Side-chain replacements in a minibinder against a Clostridium DUF4829 protein

The binder covered a surface of helices and loops on a DUF4829 domain-containing protein from Clostridium. Aromatic side chains made up much of this surface, with a loop rich in tyrosine and phenylalanine at one side and the valines and leucine of the target's C-terminal end at another. All structures and binding effects described here were computed, and none was measured.

Target sequence: MRKLKTITIYLFVLFFTLGAYGSTMKPTPDKVFLKAFLTELYSFNNDKLQNLNFYNFMYPWDKFTVRLRDYMTEKTFQDFSDKKLYYDYITTSYYNGFHSSVYYIKIKPGNKNISATTYTYEATVELFYRHKSTREVYTVNGEVNLSNINGNYKITKITKLVFPTAGFSNVVSKLV

Starting binder, 76 residues: MTEEEKKNEEILEKLIKKASEALEEYKKTKDPKAKKKAKKLMLAAEMWIYLGDGFSPESIKKAEKLQREVEKAFKQ

In silico complex, binder last:
Amino acid sequence: MRKLKTITIYLFVLFFTLGAYGSTMKPTPDKVFLKAFLTELYSFNNDKLQNLNFYNFMYPWDKFTVRLRDYMTEKTFQDFSDKKLYYDYITTSYYNGFHSSVYYIKIKPGNKNISATTYTYEATVELFYRHKSTREVYTVNGEVNLSNINGNYKITKITKLVFPTAGFSNVVSKLV
Amino acid sequence: MTEEEKKNEEILEKLIKKASEALEEYKKTKDPKAKKKAKKLMLAAEMWIYLGDGFSPESIKKAEKLQREVEKAFKQ
């Protein structure tokens, strides 16, 4: 018997008025922001992929990519999309039948140099294969730049991005 | 044409052929498994074109034609 997964989403808005400050504080530190991005990047449900319609276009994949847009500057988002690495990973998941989730994120202290804060990270990503009920666990490393722009953190550059599996070319070789 | 481009083109042609075979099986049998196979192989060909470079216009046209045939068959 399968357990029903309950997803509870809560938003907490806590406002404290302090004498000299007097207004709403910006609560998100840079590492909290980066962990949120990496969680969204490396986590998705395969069931959502299987229910998409792909006739003639990959725009269903755009729904997965668009949810990441607000984490990035527009230039960074365009570069991210143009490299197609994320589309390759999602497509690989579609064919191999795995859920992708982040188990652990380690953000290494960045070099606050010159014009940006650079962070390296290590993400432990779990792939759960639906058809075999088996798990694979991978460690991937990446590198990003963050800036605080008008009170909002944004990823301003992605210099290293790795996904845990062989790409779609390996899937295709098995289909032919 | 590079060796890699030739290999990629051959893979695309094989995907198109296999998708077409699954479509014909679906047309004859109406087997849901054949429908699913045709859908997955057709999508694989489309994604191969999207993710790659240097495919011949002739192969792209074959894939586009097959997609229209798949869509038509699935409406019936």
């Amino acid at each position: 018997m399968r357990k029903l997964k309950t997803i509870t989403i809560y938003l907490f808005v806590l406002f404290f008025t302090l004498g000299a400050y007097g207004s709403t504080m910006k609560p998100t530190p840079d590492k909290v922001f980066l962990k949120a991005f990496l969680t969204e990047l490396y986590s998705f449900n395969n069931d959502k992929l299987q229910n998409l319609n792909f006739y003639n276009f990959m725009y269903p994949w755009d729904k997965f990519t668009v949810r990441l847009r607000d984490y990035m500057t527009e230039k960074t988002f365009q570069d991210f999309s143009d490299k197609k690495l994320y589309y390759d990973y999602i497509t690989t998941s579609y064919y191999n039948g795995f859920h992708s989730s982040v188990y652990y994120i380690k953000i290494k202290p960045g070099n606050k140099n010159i014009s940006a804060t650079t962070y390296t990270y290590e993400a432990t990503v779990e792939l759960f294969y639906r058809h075999k009920s088996t798990r694979e666990v991978y460690t991937v490393n990446g590198e990003v730049n963050l800036s605080n722009i008008n009170g909002n953190y944004k990823i301003t550059k992605i210099t290293k991005l790795v996904f845990p599996t062989a790409g779609f070319s390996n899937v295709v070789s098995k289909l032919v | 044409m590079t060796e890699e481009e030739k290999k990629n083109e051959e893979i695309l042609e094989k995907l198109i052929k296999k998708a077409s075979e699954a479509l014909e099986e679906y047309k004859k049998t109406k087997d849901p498994k054949a429908k699913k196979k045709a859908k997955k192989l057709m999508l694989a060909a489309e994604m191969w074109i999207y993710l790659g470079d240097g495919f011949s216009p002739e192969s792209i046209k074959k894939a586009e034609k097959l997609q229209r045939e798949v869509e038509k068959a699935f409406k019936q």

In the starting design, K14, L15 and K18 of the binder's first helix lay against the target's end, around V172 and V176. The second helix set K40, L43, A44, M47, W48, Y50 and L51 across a patch that included target W61, Y87, Y94, Y95 and F168, while the third reached target Y55. Each variant was made from the best design so far, called the parent, and its replacements were carried forward only if it ranked higher.

The first variant, M47F, changed a second-helix methionine that touched target W61, T91 and F168. It was predicted to bind better and became the parent. The phenylalanine kept those neighbours and added target F54, Y59, Y94 and Y95. A broad, rigid ring probably filled this aromatic hollow more completely than the slender, flexible methionine had.

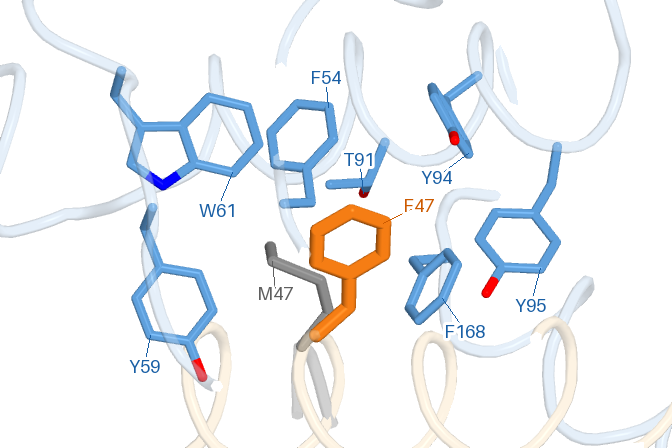
M47F among target F54, Y59, W61, T91, Y94, Y95 and F168, with the old side chain gray, the new one orange and target residues blue. Here and below, any dashes link polar atoms that lie close in one sampled model; the text counts only contacts that most of the models share.

M42L+Y50F altered the same helix. M42 had no lasting contact with the target, whereas Y50 lay against target Y59, W61, K84 and Y87, hydrogen bonding to W61 through its side chain and to K84 through its backbone. Computed binding stayed about level. L42 found no partner, and F50 kept W61, Y87 and the backbone bond but lacked the hydroxyl needed to bond to W61. That bond seemed to matter little in this parent.

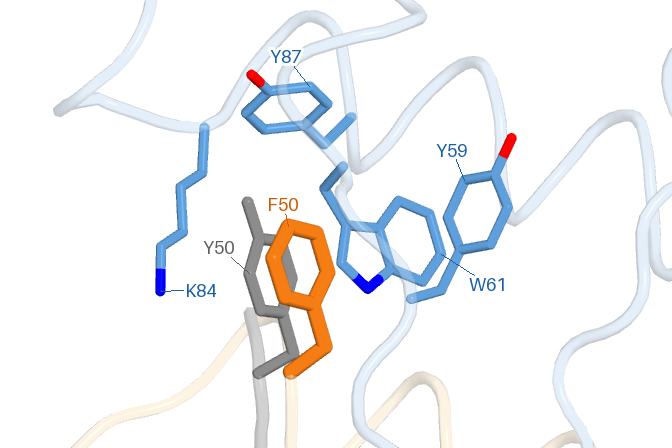
Y50F with target Y59, W61, K84 and Y87.

K40T replaced a second-helix lysine that rested on target Y95 and bonded to it through the binder's backbone. The variant ranked about the same as the parent. Threonine preserved both interactions, which plausibly explained the result, since a backbone hydrogen bond does not require a long, charged side chain.

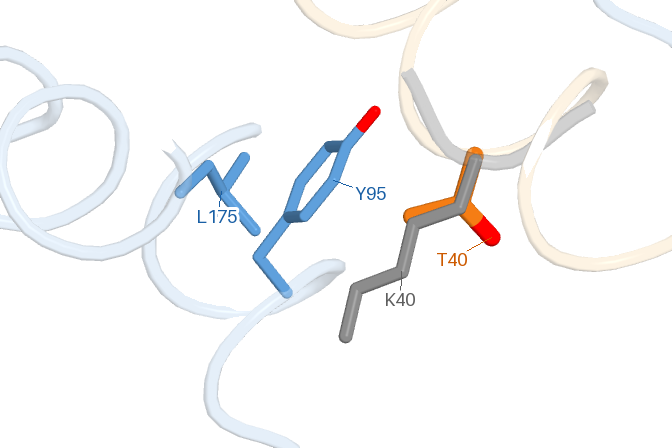
K40T beside target Y95 and L175.

Y50E put an acidic side chain in place of the tyrosine lying among target Y59, W61, K84 and Y87. Predicted binding was essentially unchanged, so the replacement was not kept. The glutamate retained the contact with Y59 and the backbone bond to K84, and binder L43 picked up target Y95. An aromatic ring was apparently dispensable at position 50.

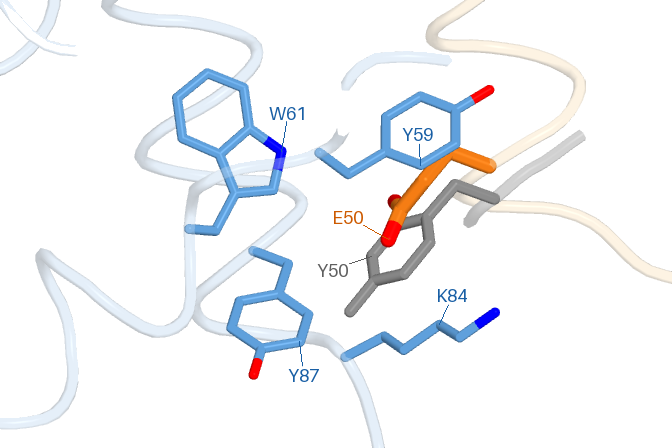
Y50E with target Y59, W61, K84 and Y87.

K18Y+L51M changed a first-helix lysine that touched target V176 and bonded to its backbone, together with a second-helix leucine seated against target Y87, D88 and F168. Computed binding went down sharply. Y18 still touched V176 but made no hydrogen bond, and M51 no longer reached F168. Binder I11 and L15 also lost target V172 and L175, respectively. A looser hold on the target's C-terminal helix was a likely cause, though the blame could not be divided between the replacements.

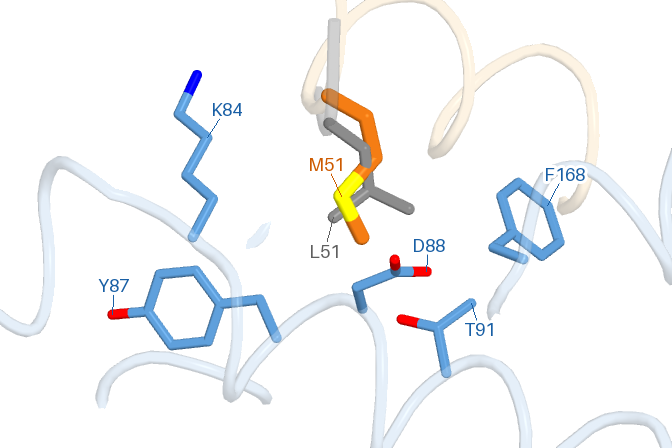
L51M with target K84, Y87, D88, T91 and F168.

M42G removed the side chain from a second-helix position that had no stable partner on the target. By the model, the variant was about as likely to bind as the parent. Glycine made no contact either, while target F57 traded binder I49 and E64 for F47. Glycine usually destabilizes a helix, but no clear cost appeared here.

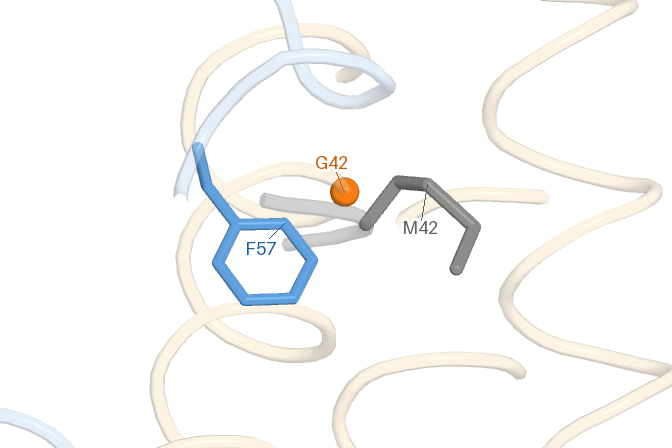
M42G near target F57.

L41F+E64K enlarged a second-helix leucine that only grazed target L175 and reversed the charge of a third-helix glutamate lying against target F57. The variant ranked far lower. It could not be placed reliably on the target, so there were no new contacts to interpret. Crowding by the ring or a disturbance from the reversed charge was conceivable, but neither was tested alone.

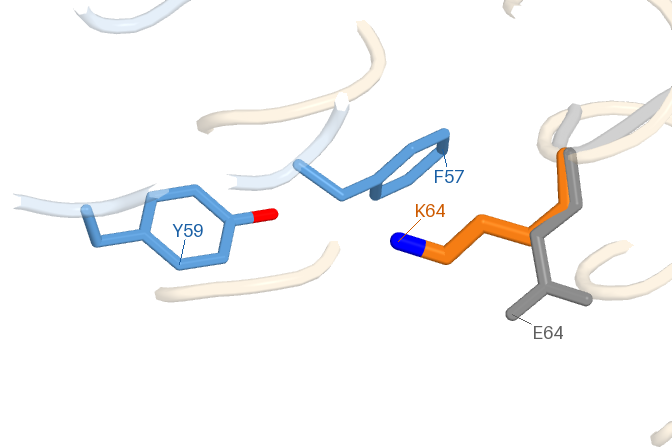
E64K with target F57 and Y59, the variant superimposed on the parent's pose.

E71I+F74W lay farther along the third helix, where E71 brushed target Y55 and N56 and F74 had no persistent contact in this parent. Computed binding hardly moved. I71 settled against Y55, W74 stayed unengaged, and binder I49 and E64 lost target F57. The gain and losses may have offset one another.

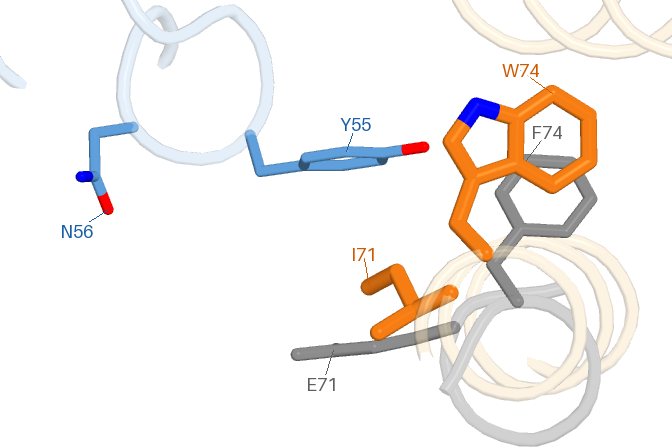
E71I+F74W with target Y55 and N56.

Y50E+V70I again replaced the tyrosine next to target Y59, W61, K84 and Y87, this time along with a third-helix valine that made no regular contact with the target. The pair was predicted to bind better, and both replacements joined M47F in the new parent. E50 now touched Y59 and W61, hydrogen bonded to W61 and kept its backbone bond to K84, while binder F47 gave up W61. I70 remained out of contact. Since Y50E alone had made little difference, the gain appeared to need V70I, whether by itself or in combination. The larger isoleucine may have adjusted the binder's own packing so that the carboxylate could meet the tryptophan's ring NH, but the contacts did not establish this.

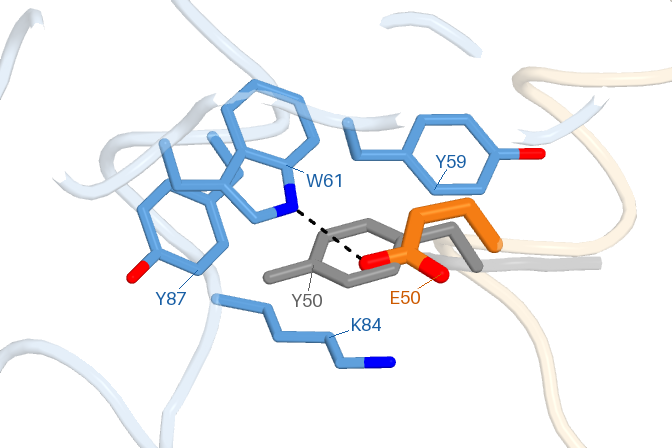
Y50E with target Y59, W61, K84 and Y87.

I11T+Q67A shortened a first-helix isoleucine that touched target V172 and a third-helix glutamine that lay along target N56 and F57. By the model, this variant was less likely to bind. T11 only skimmed target V172 and V176, and A67 scarcely reached N56 and F57. Binder M42, which touched target F57 in the new parent, lost that contact. A new hydrogen bond from binder E71 to target N56 apparently did not make up for the thinner packing, though either replacement could have been responsible.

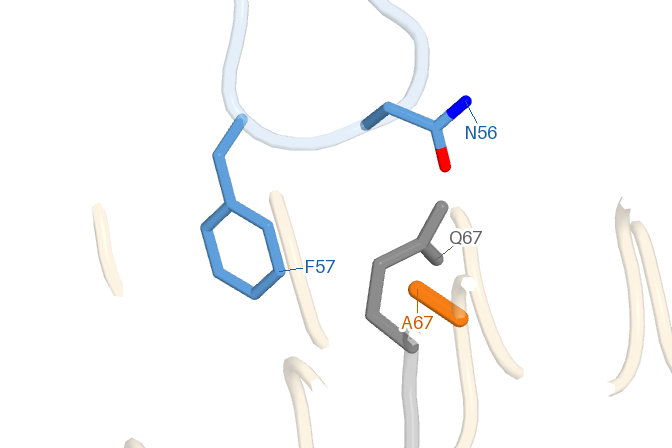
Q67A with target N56 and F57.

Q67M changed only that glutamine beside target N56 and F57, substituting a nonpolar chain of similar length. Computed binding went down. Methionine touched the same residues, but binder M42 again lost target F57. That loss may have mattered, or a polar amide may simply have suited the neighbouring asparagine better.

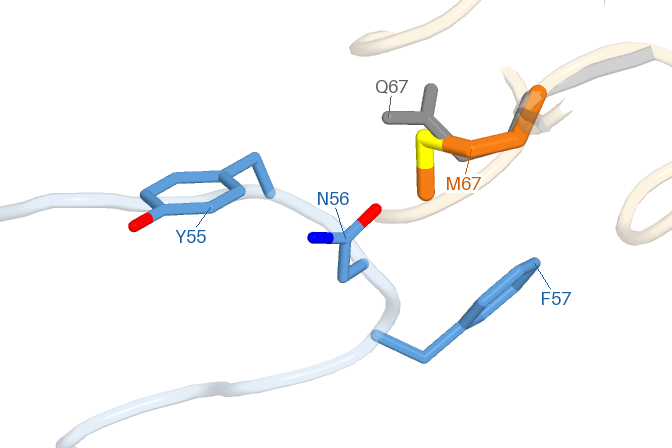
Q67M with target Y55, N56 and F57.

L43F introduced a ring where a second-helix leucine sat against target F54, Y94 and Y95. The variant was predicted to bind much worse. F43 kept F54 and Y94 but lost Y95. Binder L41 and M42 parted from target L175 and F57, and binder E46 lost its hydrogen bond to the backbone of target N56. Although binder A44 gained a backbone bond to Y95 and F47 reached target Y87, the pattern suggested that the ring was too bulky and shifted the whole helix.

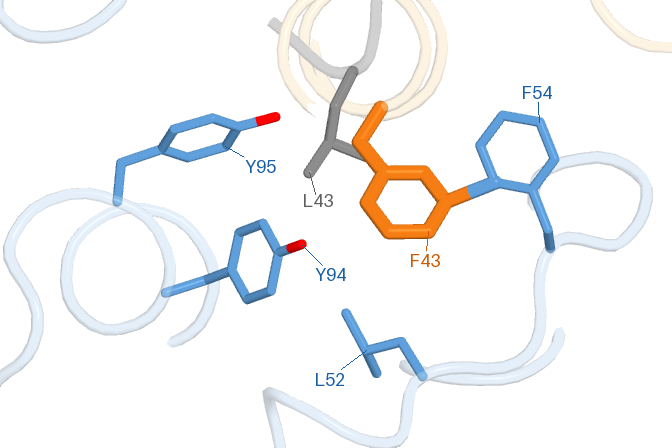
L43F with target L52, F54, Y94 and Y95.

K40T+G52K combined the earlier threonine replacement with a lysine at a loop glycine just past the second helix. G52 had no regular target partner. In this parent, K40 touched target Y95, bonded to it through the binder's backbone, and also made a side-chain bond to the backbone of Y95. The variant ranked far lower. T40 lacked that extra bond, and binder E46 lost its bond to target N56, although K52 gained one to target S169. The lysine at 40 may have become more important, or the loop may have needed glycine's conformational freedom.

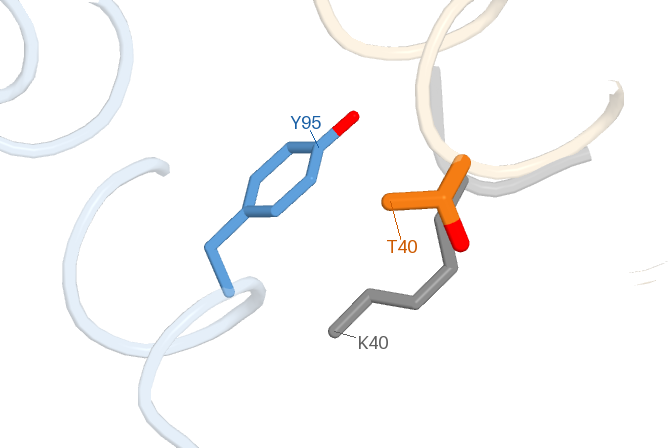
K40T beside target Y95.

K40T+M42G shortened the lysine bonded to target Y95 and removed the methionine side chain now resting on target F57. Computed binding fell steeply, even though each replacement had been neutral in the earlier parent. T40 lost the bond to the backbone of Y95, and G42 lost F57. Binder E46 and E50 also lost their bonds to target N56 and W61, and gains elsewhere, including a bond from binder K18 to target V176, did not compensate. Both side chains had taken on new interactions in this parent, which probably made them harder to spare, although the combination itself may also have been costly.

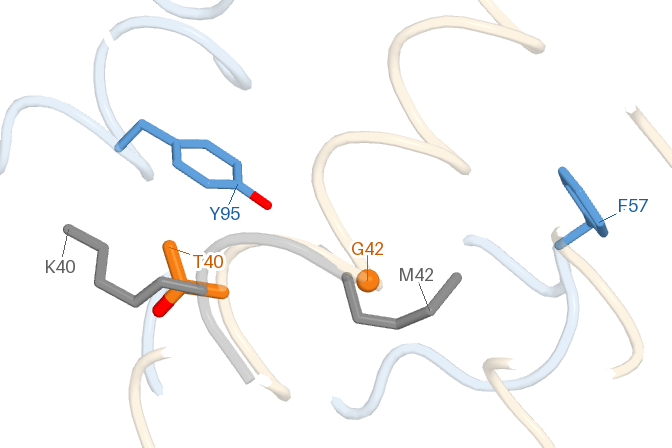
K40T+M42G with target F57 and Y95.

A44T+F47V changed the middle of the second helix, where A44 touched target Y95 and F47 nestled among target F54, Y59, T91, Y94 and F168. The variant was far less likely to bind, by the model. V47 reached only target Y87, T91 and F168. T44 bonded to Y95 and touched target F168 and L175, but binder K40 lost its backbone bond to Y95, and I11 and L15 lost target V172 and L175. An underfilled aromatic hollow would fit the earlier gain from M47F, though the threonine could have contributed, and both new residues are beta-branched and less suited to a helix.

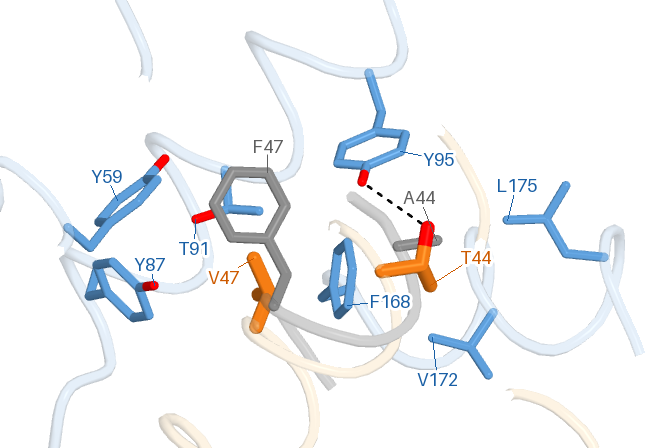
A44T+F47V with target Y59, Y87, T91, Y95, F168, V172 and L175.

E64W placed tryptophan at the third-helix glutamate that leaned on target F57. It was predicted to bind much worse, and no trustworthy arrangement of the complex emerged, so contacts could not explain the drop. Together with the variant containing E64K, it suggested that this position needed glutamate's charge or its more modest size.

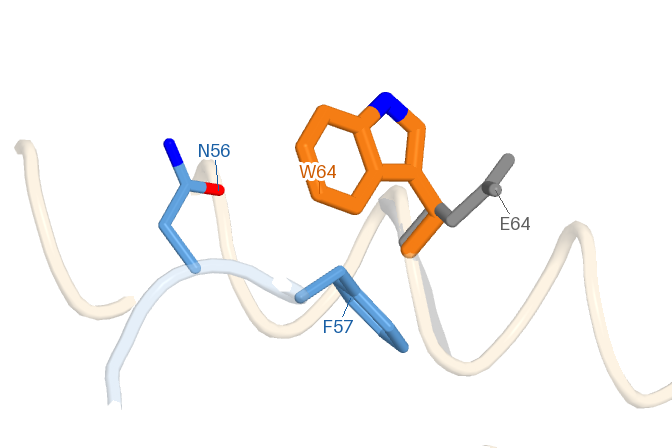
E64W with target N56 and F57, the variant superimposed on the parent's pose.

The best design overall was M47F+Y50E+V70I. It ranked far higher than the starting binder, and its interface was predicted with confidence.

Final sequence: MTEEEKKNEEILEKLIKKASEALEEYKKTKDPKAKKKAKKLMLAAEFWIELGDGFSPESIKKAEKLQREIEKAFKQ

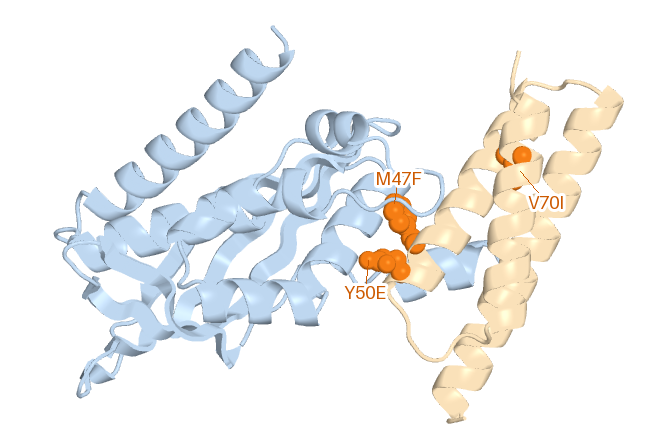
The whole final complex, with the target pale blue, the binder pale orange and the side chains of M47F, Y50E and V70I as orange spheres.

The predictions favored a binder whose second helix carried the interface. At its center they preferred phenylalanine at 47, among target F54, Y59, T91, Y94 and F168, with leucine at 43 and a small alanine at 44 beside target Y95. Binder W48, never varied, covered target F168, S169 and V172, and L51 met target Y87, D88 and F168. Position 50 tolerated a ring or an acid, and did best as glutamate bonded to target W61 with isoleucine at 70. Around this core, the best design held the target's C-terminal end with nonpolar I11 and L15 and lysines at 14 and 18, bonded to target Y95 through K40, and surrounded target F57 with M42, E46, I49, A63, E64 and Q67.

The predictions argued directly against phenylalanine at binder position 43, tryptophan at 64 and methionine at 67. Evidence from paired replacements also cautioned against shrinking 11, 47 or 67, against K18Y+L51M and L41F+E64K, and against trimming K40 together with a change at M42 or G52. A replacement tolerated in one parent could not be assumed harmless in the next.